User: The target is a TonB C-terminal domain-containing protein from unclassified Bacteroidota.

Target sequence: MKYGLLFLFLMSFAVGQAQVNQQVRVDREASFPGGDEAMVAYIWQNLQPTEASKGNVIMGDIIVSVDILPDGRPENFVFLQKVGMGIDEQVQELLSKKTFVASIQNGIEVKMNIVLTIPIRARH

Starting minibinder sequence: SNETPRERLRRRALKAILIARARINGRRDALAARFKRLAEAGGSPEIERMMEEVIELDEELVERDNQLDKIEALVRAL

The two are predicted to dock like this:
């Protein structure tokens, strides 16, 4: 993983937010429908082995930042940790197909950045 | 009482790292227990091969933990 690009992404949060000096009440956090357990089950049920992962056991977590739009569409995936071997790309595609539960702040659906951690165990 | 977006990202990323590290520790504990049972089973070539595989898996988990250390350092510098 190229940590220089990760650092630049993380710094963009410091630049892209002009002011947070008003009280904001988060009524609901953005999340995968059904929660983390449902997300992991969905990923594991749909993950397919790749030639690069054949014969290897992948025992790590994918950690990915994603924006959840007010309508629940995920966008702007940034991987903080990848597991490699073609698995990361599949996970992004699978997540892109789901409609997430949007954040509600002060009674209104809003975009929210969240961080997902997805345990990956490749077999075969 | 409310967080900035930077503070939220830092908090969520640190929590994700903590969860990932806890999974590594649990897996390493399970591998250690498996290694002990294999050692008790004897020294057949098949058992020795299985013990070598456990060591290789544990080394991969150590590398994952080291990678988390690097990511955590970047996140804490936010």
């Amino acid at each position: 993983m190229k940590y220089g690009l990760l650092f630049l992404f993380l710094m963009s949060f410091a630049v892209g937010q002009a002011q947070v000096n008003q009280q904001v009440r988060v009524d609901r956090e953005a999340s995968f429908p059904g929660g983390d357990e449902a997300m992991v089950a969905y990923i594991w049920q749909n993950l397919q082995p790749t030639e690069a992962s054949k014969g290897n056991v992948i025992m790590g977590d994918i950690i990915v930042s994603v924006d959840i739009l007010p309508d629940g569409r995920p966008e702007n995936f940034v991987f903080l940790q990848k597991v490699g071997m073609g698995i990361d790309e599949q996970v992004q595609e699978l997540l892109s197909k789901k409609t997430f539960v949007a954040s509600i702040q002060n009674g209104i659906e809003v975009k929210m950045n969240i961080v997902l951690t997805i345990p990956i165990r490749a077999r075969h | 009482s409310n967080e900035t977006p930077r503070e939220r990202l830092r908090r969520r990323a640190l929590k994700a790292i903590l969860i990932a590290r806890a999974r590594i520790n649990g897996r390493r504990d399970a591998l250690a227990a498996r290694f002990k049972r294999l050692a008790e089973a004897g020294g057949s070539p098949e058992i020795e091969r299985m013990m070598e595989e456990v060591i290789e898996l544990d080394e991969e988990l150590v590398e994952r933990d080291n990678q988390l250390d690097k990511i955590e350092a970047l996140v804490r510098a936010l």

Reply: All the structures and binding effects discussed here are computational predictions, and none is a laboratory measurement.

User: The first design is p.Leu78Phe. Leu78, the binder's last residue, rests against the target's Leu10. What happens?

Reply: It ranks far worse than the starting design, which remains the incumbent. No reliable binding arrangement emerges, so there are no new contacts to read. Phenylalanine keeps the hydrophobic character, but its larger, rigid ring may fit less well.

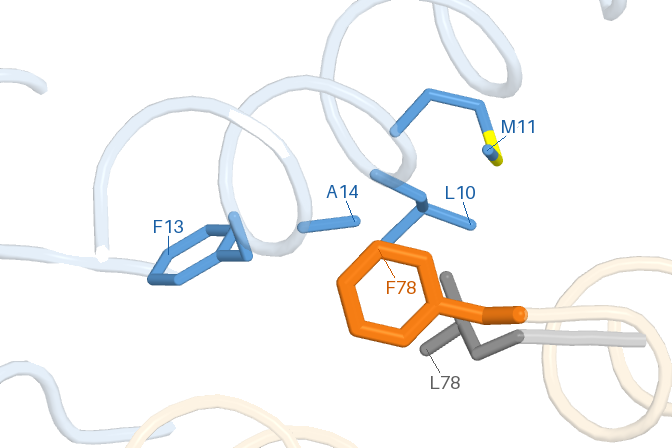
p.Leu78Phe is overlaid on the earlier pose near target Leu10 and Phe13, with the old side chain gray, the new one orange and target residues blue. Dashes in these pictures mark polar contacts in a single prediction; only those that persist from model to model count as bonds in the text.

User: Binder Arg23, in the first helix, forms a salt bridge with target Asp61 and lies against it and Pro119. What does p.Arg23Asn do?

Reply: The predicted effect is strongly negative, and the binder's placement becomes uncertain. Asparagine can form hydrogen bonds, but it is small and may be unable to cover both Asp61 and Pro119.

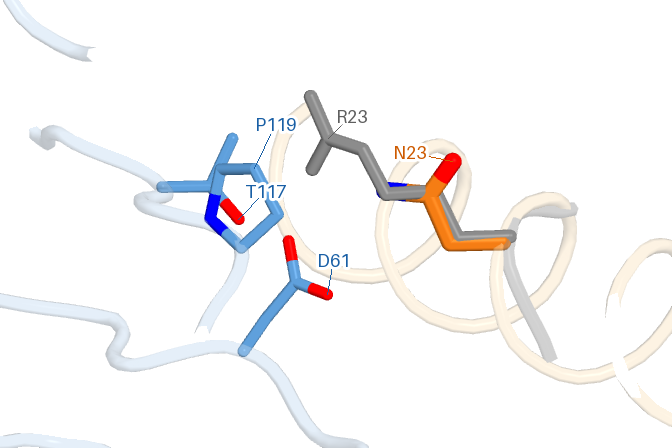
p.Arg23Asn is overlaid on the earlier pose beside target Asp61, Thr117 and Pro119.

User: And p.Arg23Glu, replacing that same partner of Asp61 and Pro119?

Reply: This also ranks far worse, with no dependable model of the complex. Glutamate would put a negative charge next to the target's Asp61, probably turning attraction into repulsion.

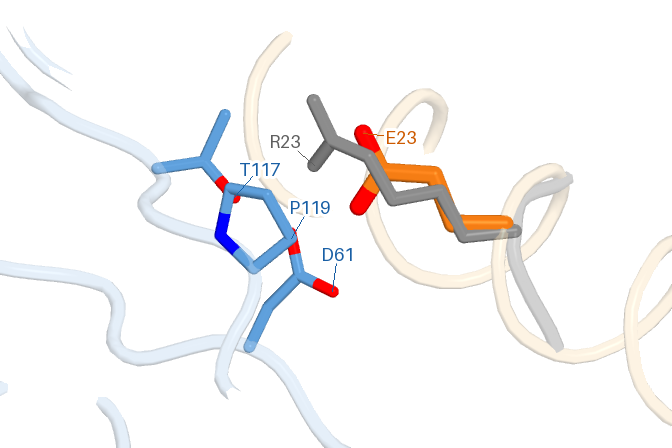
p.Arg23Glu is overlaid on the earlier pose beside target Asp61, Thr117 and Pro119.

User: Binder Glu3 sits in the N-terminal loop and has no consistent contact with the target. How does p.Glu3Trp fare?

Reply: The swap is predicted to be very harmful, leaving the docking unresolved. The contacts don't explain this, since Glu3 has no steady partner to lose.

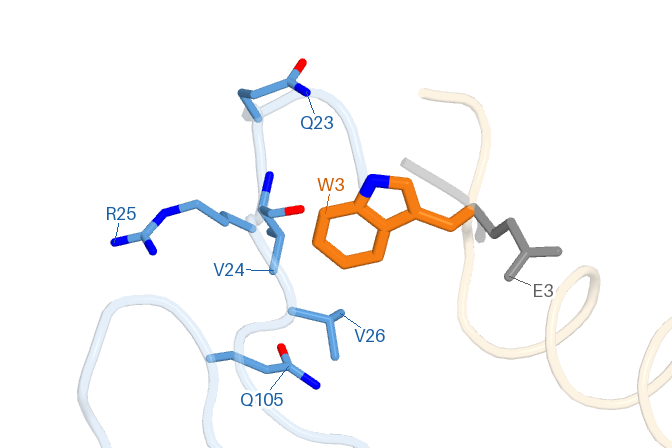
p.Glu3Trp is overlaid on the earlier pose near target Gln23, Val24, Arg25 and Val26.

User: In the second helix, binder Arg64 hydrogen-bonds to the backbone of target Lys82 and Val83 and leans on Val83. What about p.Arg64Ile?

Reply: It ranks far below the incumbent, and no trustworthy pose is found. Isoleucine's side chain cannot donate hydrogen bonds, so the loss of those backbone links is a plausible cause.

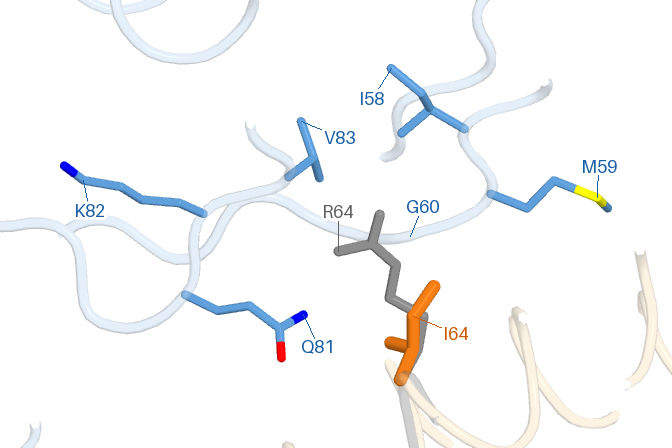
p.Arg64Ile is overlaid on the earlier pose near target Met59, Lys82 and Val83.

User: One turn along, binder Leu68 lies against target Gln81. What comes of p.Leu68Ser?

Reply: A large negative effect is predicted, with the binder's position left in doubt. Serine is small and polar, and would probably give up the nonpolar surface that leucine lays against Gln81.

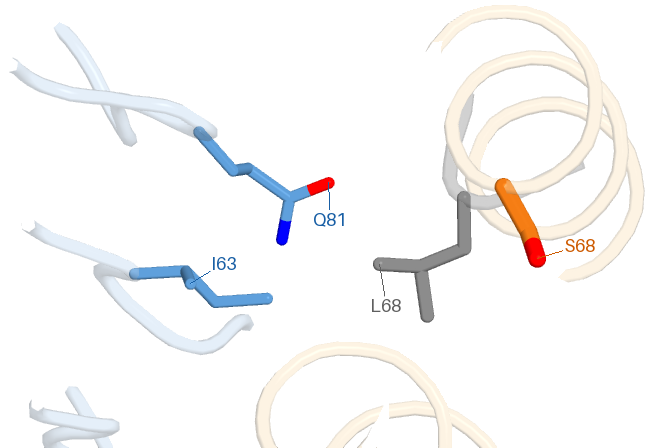
p.Leu68Ser is overlaid on the earlier pose beside target Ile63 and Gln81.

User: Back at Arg64, with its bonds to the target's Lys82 and Val83 backbone, how does p.Arg64Met do?

Reply: It ranks much worse and gives no convincing complex. Methionine is long and flexible, yet fares as poorly as isoleucine. That suggests arginine's charged, hydrogen-bonding tip matters, and a hydrophobic side chain cannot stand in for it.

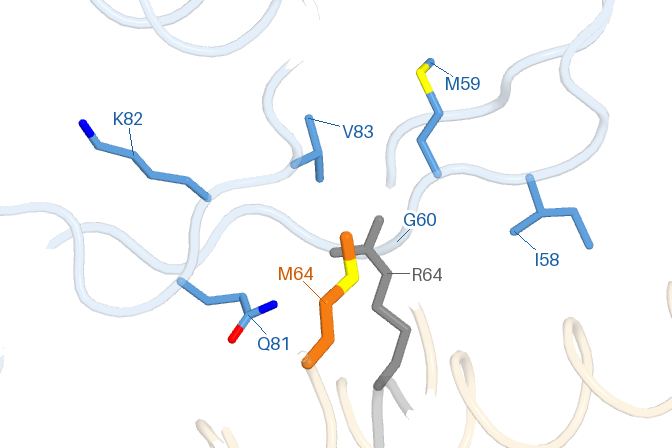
p.Arg64Met is shown near target Met59, Lys82 and Val83.

User: Next is p.Leu68Gln, again replacing the leucine that meets target Gln81.

Reply: This is predicted to be very harmful, and the pose is unreliable. Glutamine is much closer to leucine in size than serine is, so lost bulk alone is an unlikely explanation. Both replacements are polar, which points to a preference for hydrophobic character here.

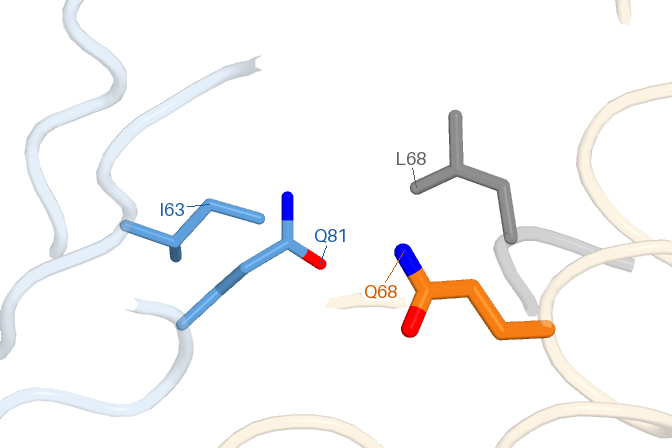
p.Leu68Gln is shown beside target Ile63 and Gln81.

User: Binder Arg12, in the first helix, makes a salt bridge with target Glu29 and lies along Ile114 and Val115. What is the effect of p.Arg12Phe?

Reply: The predicted effect is sharply negative, with no settled placement. A phenyl ring might suit the two hydrophobic residues, but it cannot pair with Glu29, and that loss may be decisive.

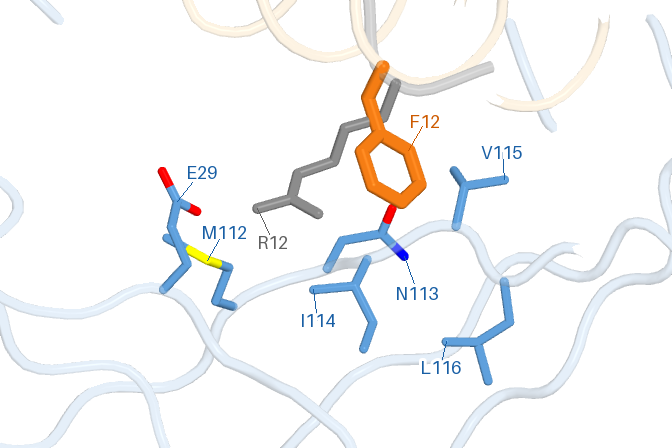
p.Arg12Phe is overlaid on the earlier pose near target Glu29, Ile114 and Val115.

User: Binder Arg8 also forms a salt bridge with target Glu29. What happens with p.Arg8Glu?

Reply: The design ranks far worse, and how it would dock is unclear. Reversing the charge removes the bridge and probably repels Glu29. This swap cannot tell us which of those effects matters more.

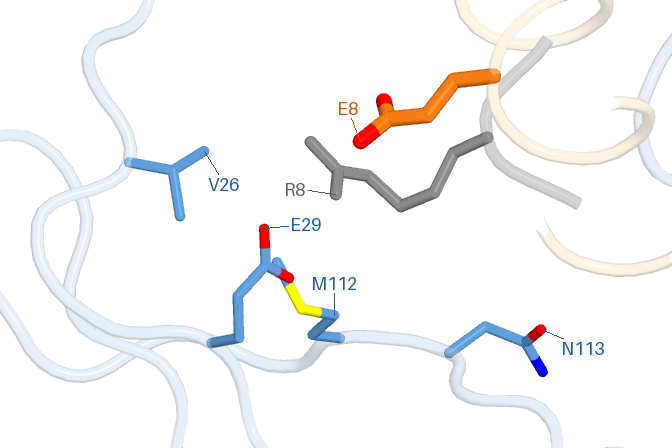
p.Arg8Glu is overlaid on the earlier pose near target Val26, Glu29 and Met112.

User: What about p.Arg12Gly, at the arginine touching target Glu29, Ile114 and Val115?

Reply: It is predicted to do substantial harm, and no credible pose results. Glycine has no side chain to supply either the charge or the packing, and its flexibility may also weaken the helix.

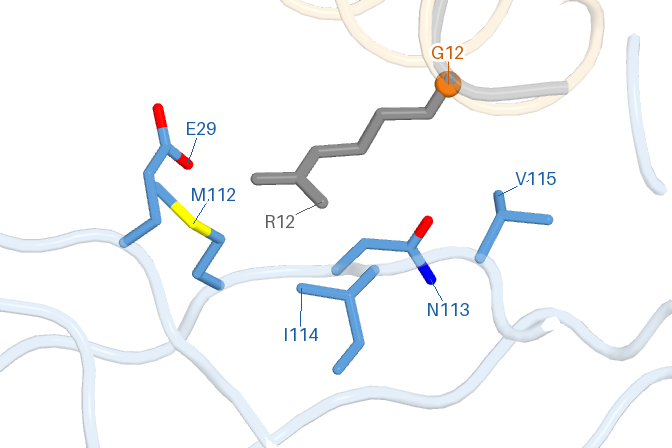
p.Arg12Gly is overlaid on the earlier pose near target Glu29, Ile114 and Val115.

User: Binder Gln67, in the second helix, only grazes target Tyr3 and Gln81. How does p.Gln67Ala rank?

Reply: It ranks far worse, without a well-defined complex. Alanine usually sits comfortably in a helix, and such faint contacts don't account for so large a drop.

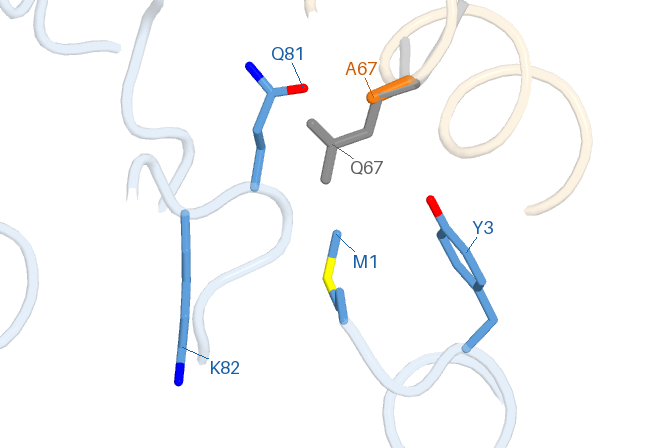
p.Gln67Ala is overlaid on the earlier pose near target Tyr3, Gln81 and Lys82.

User: Then comes p.Arg12His, again where the binder meets target Glu29, Ile114 and Val115.

Reply: The predicted effect is strongly negative, and the binding mode is uncertain. Histidine is shorter than arginine and mostly uncharged at neutral pH. Together with phenylalanine and glycine, it suggests that this position needs a long, positively charged side chain to reach Glu29.

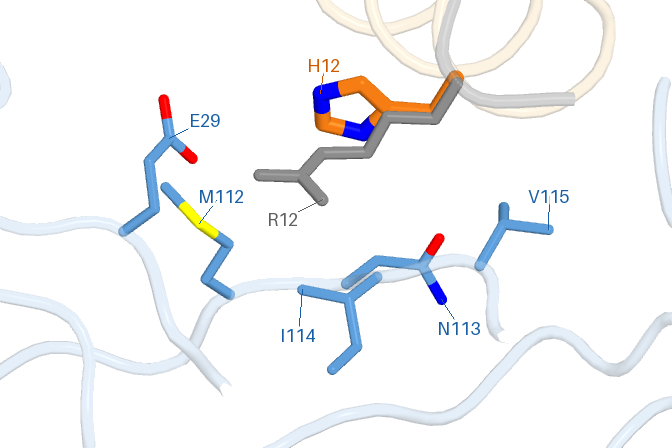
p.Arg12His is overlaid on the earlier pose near target Glu29, Ile114 and Val115.

User: Binder Ala20, in the first helix, sits against target Asp61. What does p.Ala20Gly do?

Reply: It ranks far worse and yields no firm placement, so the starting design is still the incumbent. Removing the methyl group may cost a close contact, loosen the helix, or both.

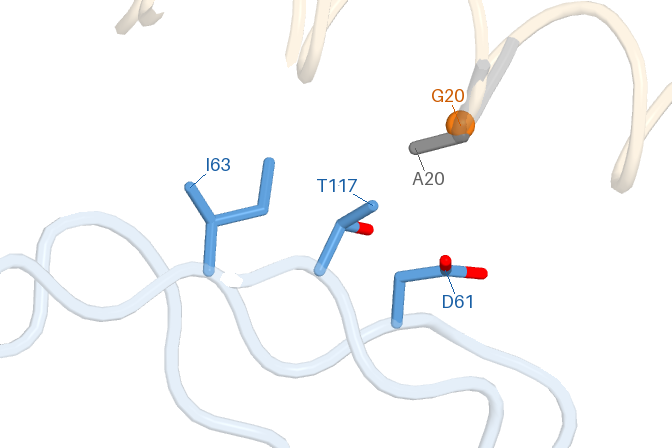
p.Ala20Gly is overlaid on the earlier pose near target Asp61, Ile63 and Thr117.

User: Binder Leu61, in the second helix, rests on target Met59. What is the outcome of p.Leu61Glu?

Reply: The predicted effect is strongly positive, and this design becomes the incumbent. The binder's Glu61 only brushes target Ile58, but contacts change elsewhere. Binder Arg12 gains a hydrogen bond to the backbone of target Asn113, and binder Arg64 now lies against Met59. Meanwhile, binder Arg23 stops packing against the target's Asp61, binder Arg27 leaves Met59, and Arg64 loses its bond to the Lys82 backbone.

The glutamate's own contact hardly explains the gain. It may instead let the neighboring arginines settle into a more favorable arrangement.

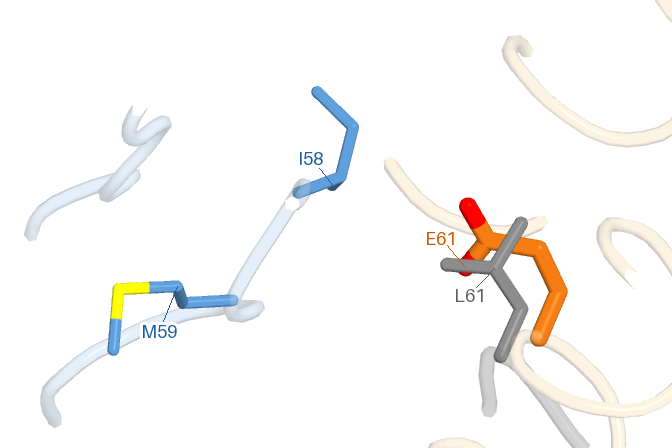
p.Leu61Glu is shown beside target Ile58 and Met59.

User: In this incumbent, binder Arg27 lies against target Ile58. What if p.Arg27Phe is added?

Reply: That ranks far worse, and the pose can no longer be trusted. Although Ile58 is hydrophobic, a rigid ring may not fit where arginine's flexible chain does. Losing a positive charge near the target's Asp61 could also contribute.

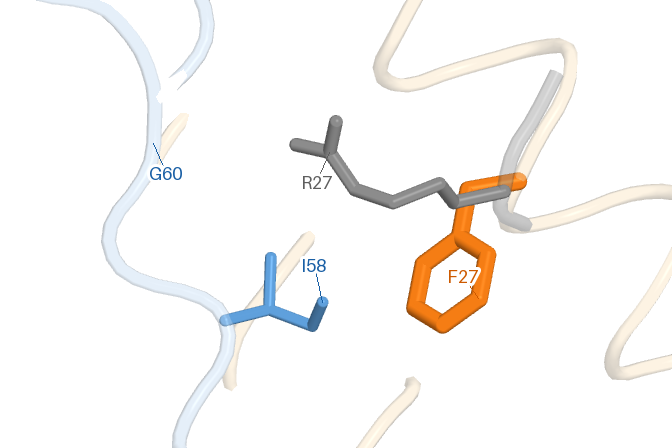
p.Arg27Phe is overlaid on the earlier pose near target Ile58 and Gly60.

User: Binder Arg23 now has a salt bridge to target Asp61, hydrogen bonds to Thr117 and its backbone, and contact with Pro119. How does p.Arg23His fare?

Reply: It is predicted to be very helpful, and the new incumbent carries both p.Leu61Glu and p.Arg23His. The pose shifts. His23 hydrogen-bonds to target Asp61 and nestles against it and Pro119, while the backbone of binder Ala16 gains a hydrogen bond to Thr117.

A salt bridge at position 23 therefore seems dispensable. The compact ring may let the helix sit better while offering both a hydrogen bond and a flat packing surface. Asparagine and glutamate lack that ring, though both were tried before p.Leu61Glu, so the comparison is imperfect.

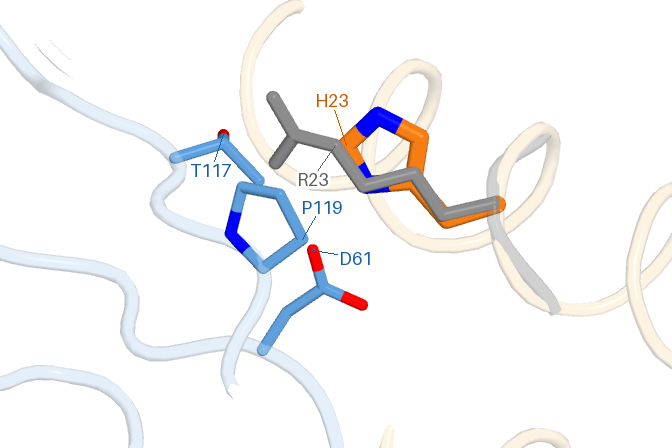
p.Arg23His is shown beside target Asp61, Thr117 and Pro119, with the old binder overlaid on the new pose.

User: Binder Ala13, in the first helix, makes only light contact with target Leu80 and Val115. What about p.Ala13Leu?

Reply: It ranks far worse than the incumbent. Leu13 does press against Leu80 and Val115, but the pose moves. Binder Arg27 switches its packing from target Ile58 to Met59, binder Arg64 switches its backbone hydrogen bond the same way, and binder Leu9 picks up target Phe13. The extra bulk probably pushes the binder out of its preferred position, outweighing the added hydrophobic contact.

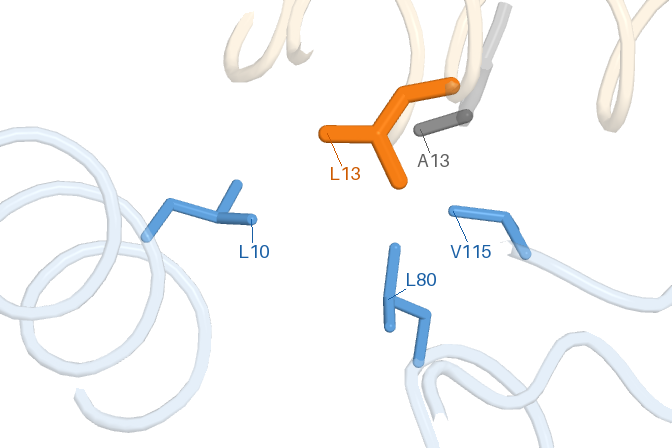
p.Ala13Leu is shown near target Leu10, Leu80 and Val115.

User: In the incumbent, binder Leu78 has no lasting contact with the target. What does p.Leu78Ala do?

Reply: The predicted effect is negative, though smaller than the other drops, and the incumbent stays. Ala78 finds no steady partner either, so the contacts leave this result unexplained.

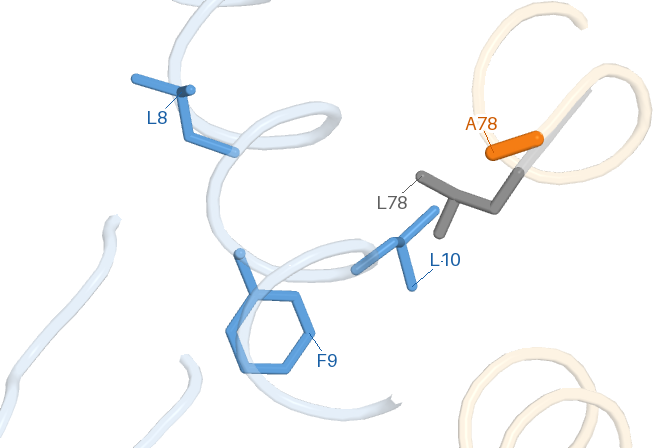
p.Leu78Ala is shown near target Leu8, Phe9 and Leu10.

User: Which design is best overall, and what does this target want from a binder?

Reply: The best carries p.Leu61Glu and p.Arg23His. It ranks far better than the start, and its interface is predicted with confidence.

Final sequence: SNETPRERLRRRALKAILIARAHINGRRDALAARFKRLAEAGGSPEIERMMEEVIELDEEEVERDNQLDKIEALVRAL

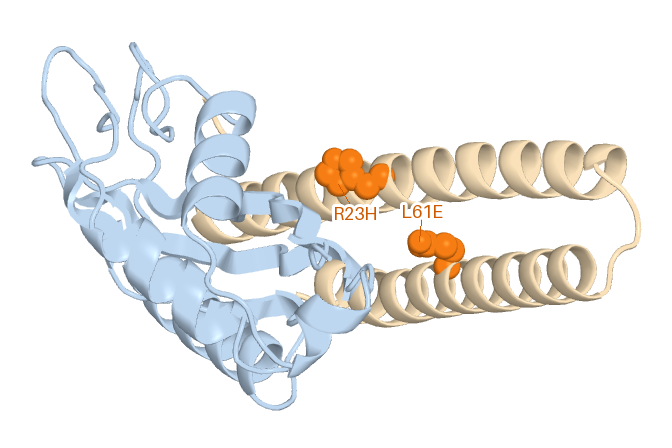
The whole final complex shows the target in pale blue and the binder in pale orange, with side chains that differ from the start as orange spheres.

The predictions favor a first helix lying along the target's strands, with a polar anchor at either end of the contact. At one end, binder position 12 wants arginine, which pairs with target Glu29, bonds to the Asn113 backbone and lies along Met112, Ile114 and Val115. At the other, binder His23 meets target Asp61 and Pro119, while binder Arg27 bridges to Asp61 and rests on Ile58.

Between these anchors, alanine is favored over leucine at binder position 13 and over glycine at 20. Binder Ala16 and Ile19 contact target Val115 and Thr117 between them, though neither was varied.

On the second helix, the predictions favor glutamate over leucine at 61 and a hydrogen-bonding arginine at 64, which reaches the target's Ile58 backbone. Binder Ile71, also untested, supplies hydrophobic contact with target Leu80 and Gln81. Leucine is preferred to polar residues at 68, at least in the starting design.

The predictions disfavor acidic residues facing the target's Glu29 or Asp61, hydrophobic replacements for the binder's arginines at 12, 27 and 64, and extra bulk at 13. Swaps at binder positions 3, 67 and 78 also rank worse despite little or no contact, so a residue at the edge of the interface is not necessarily free to change.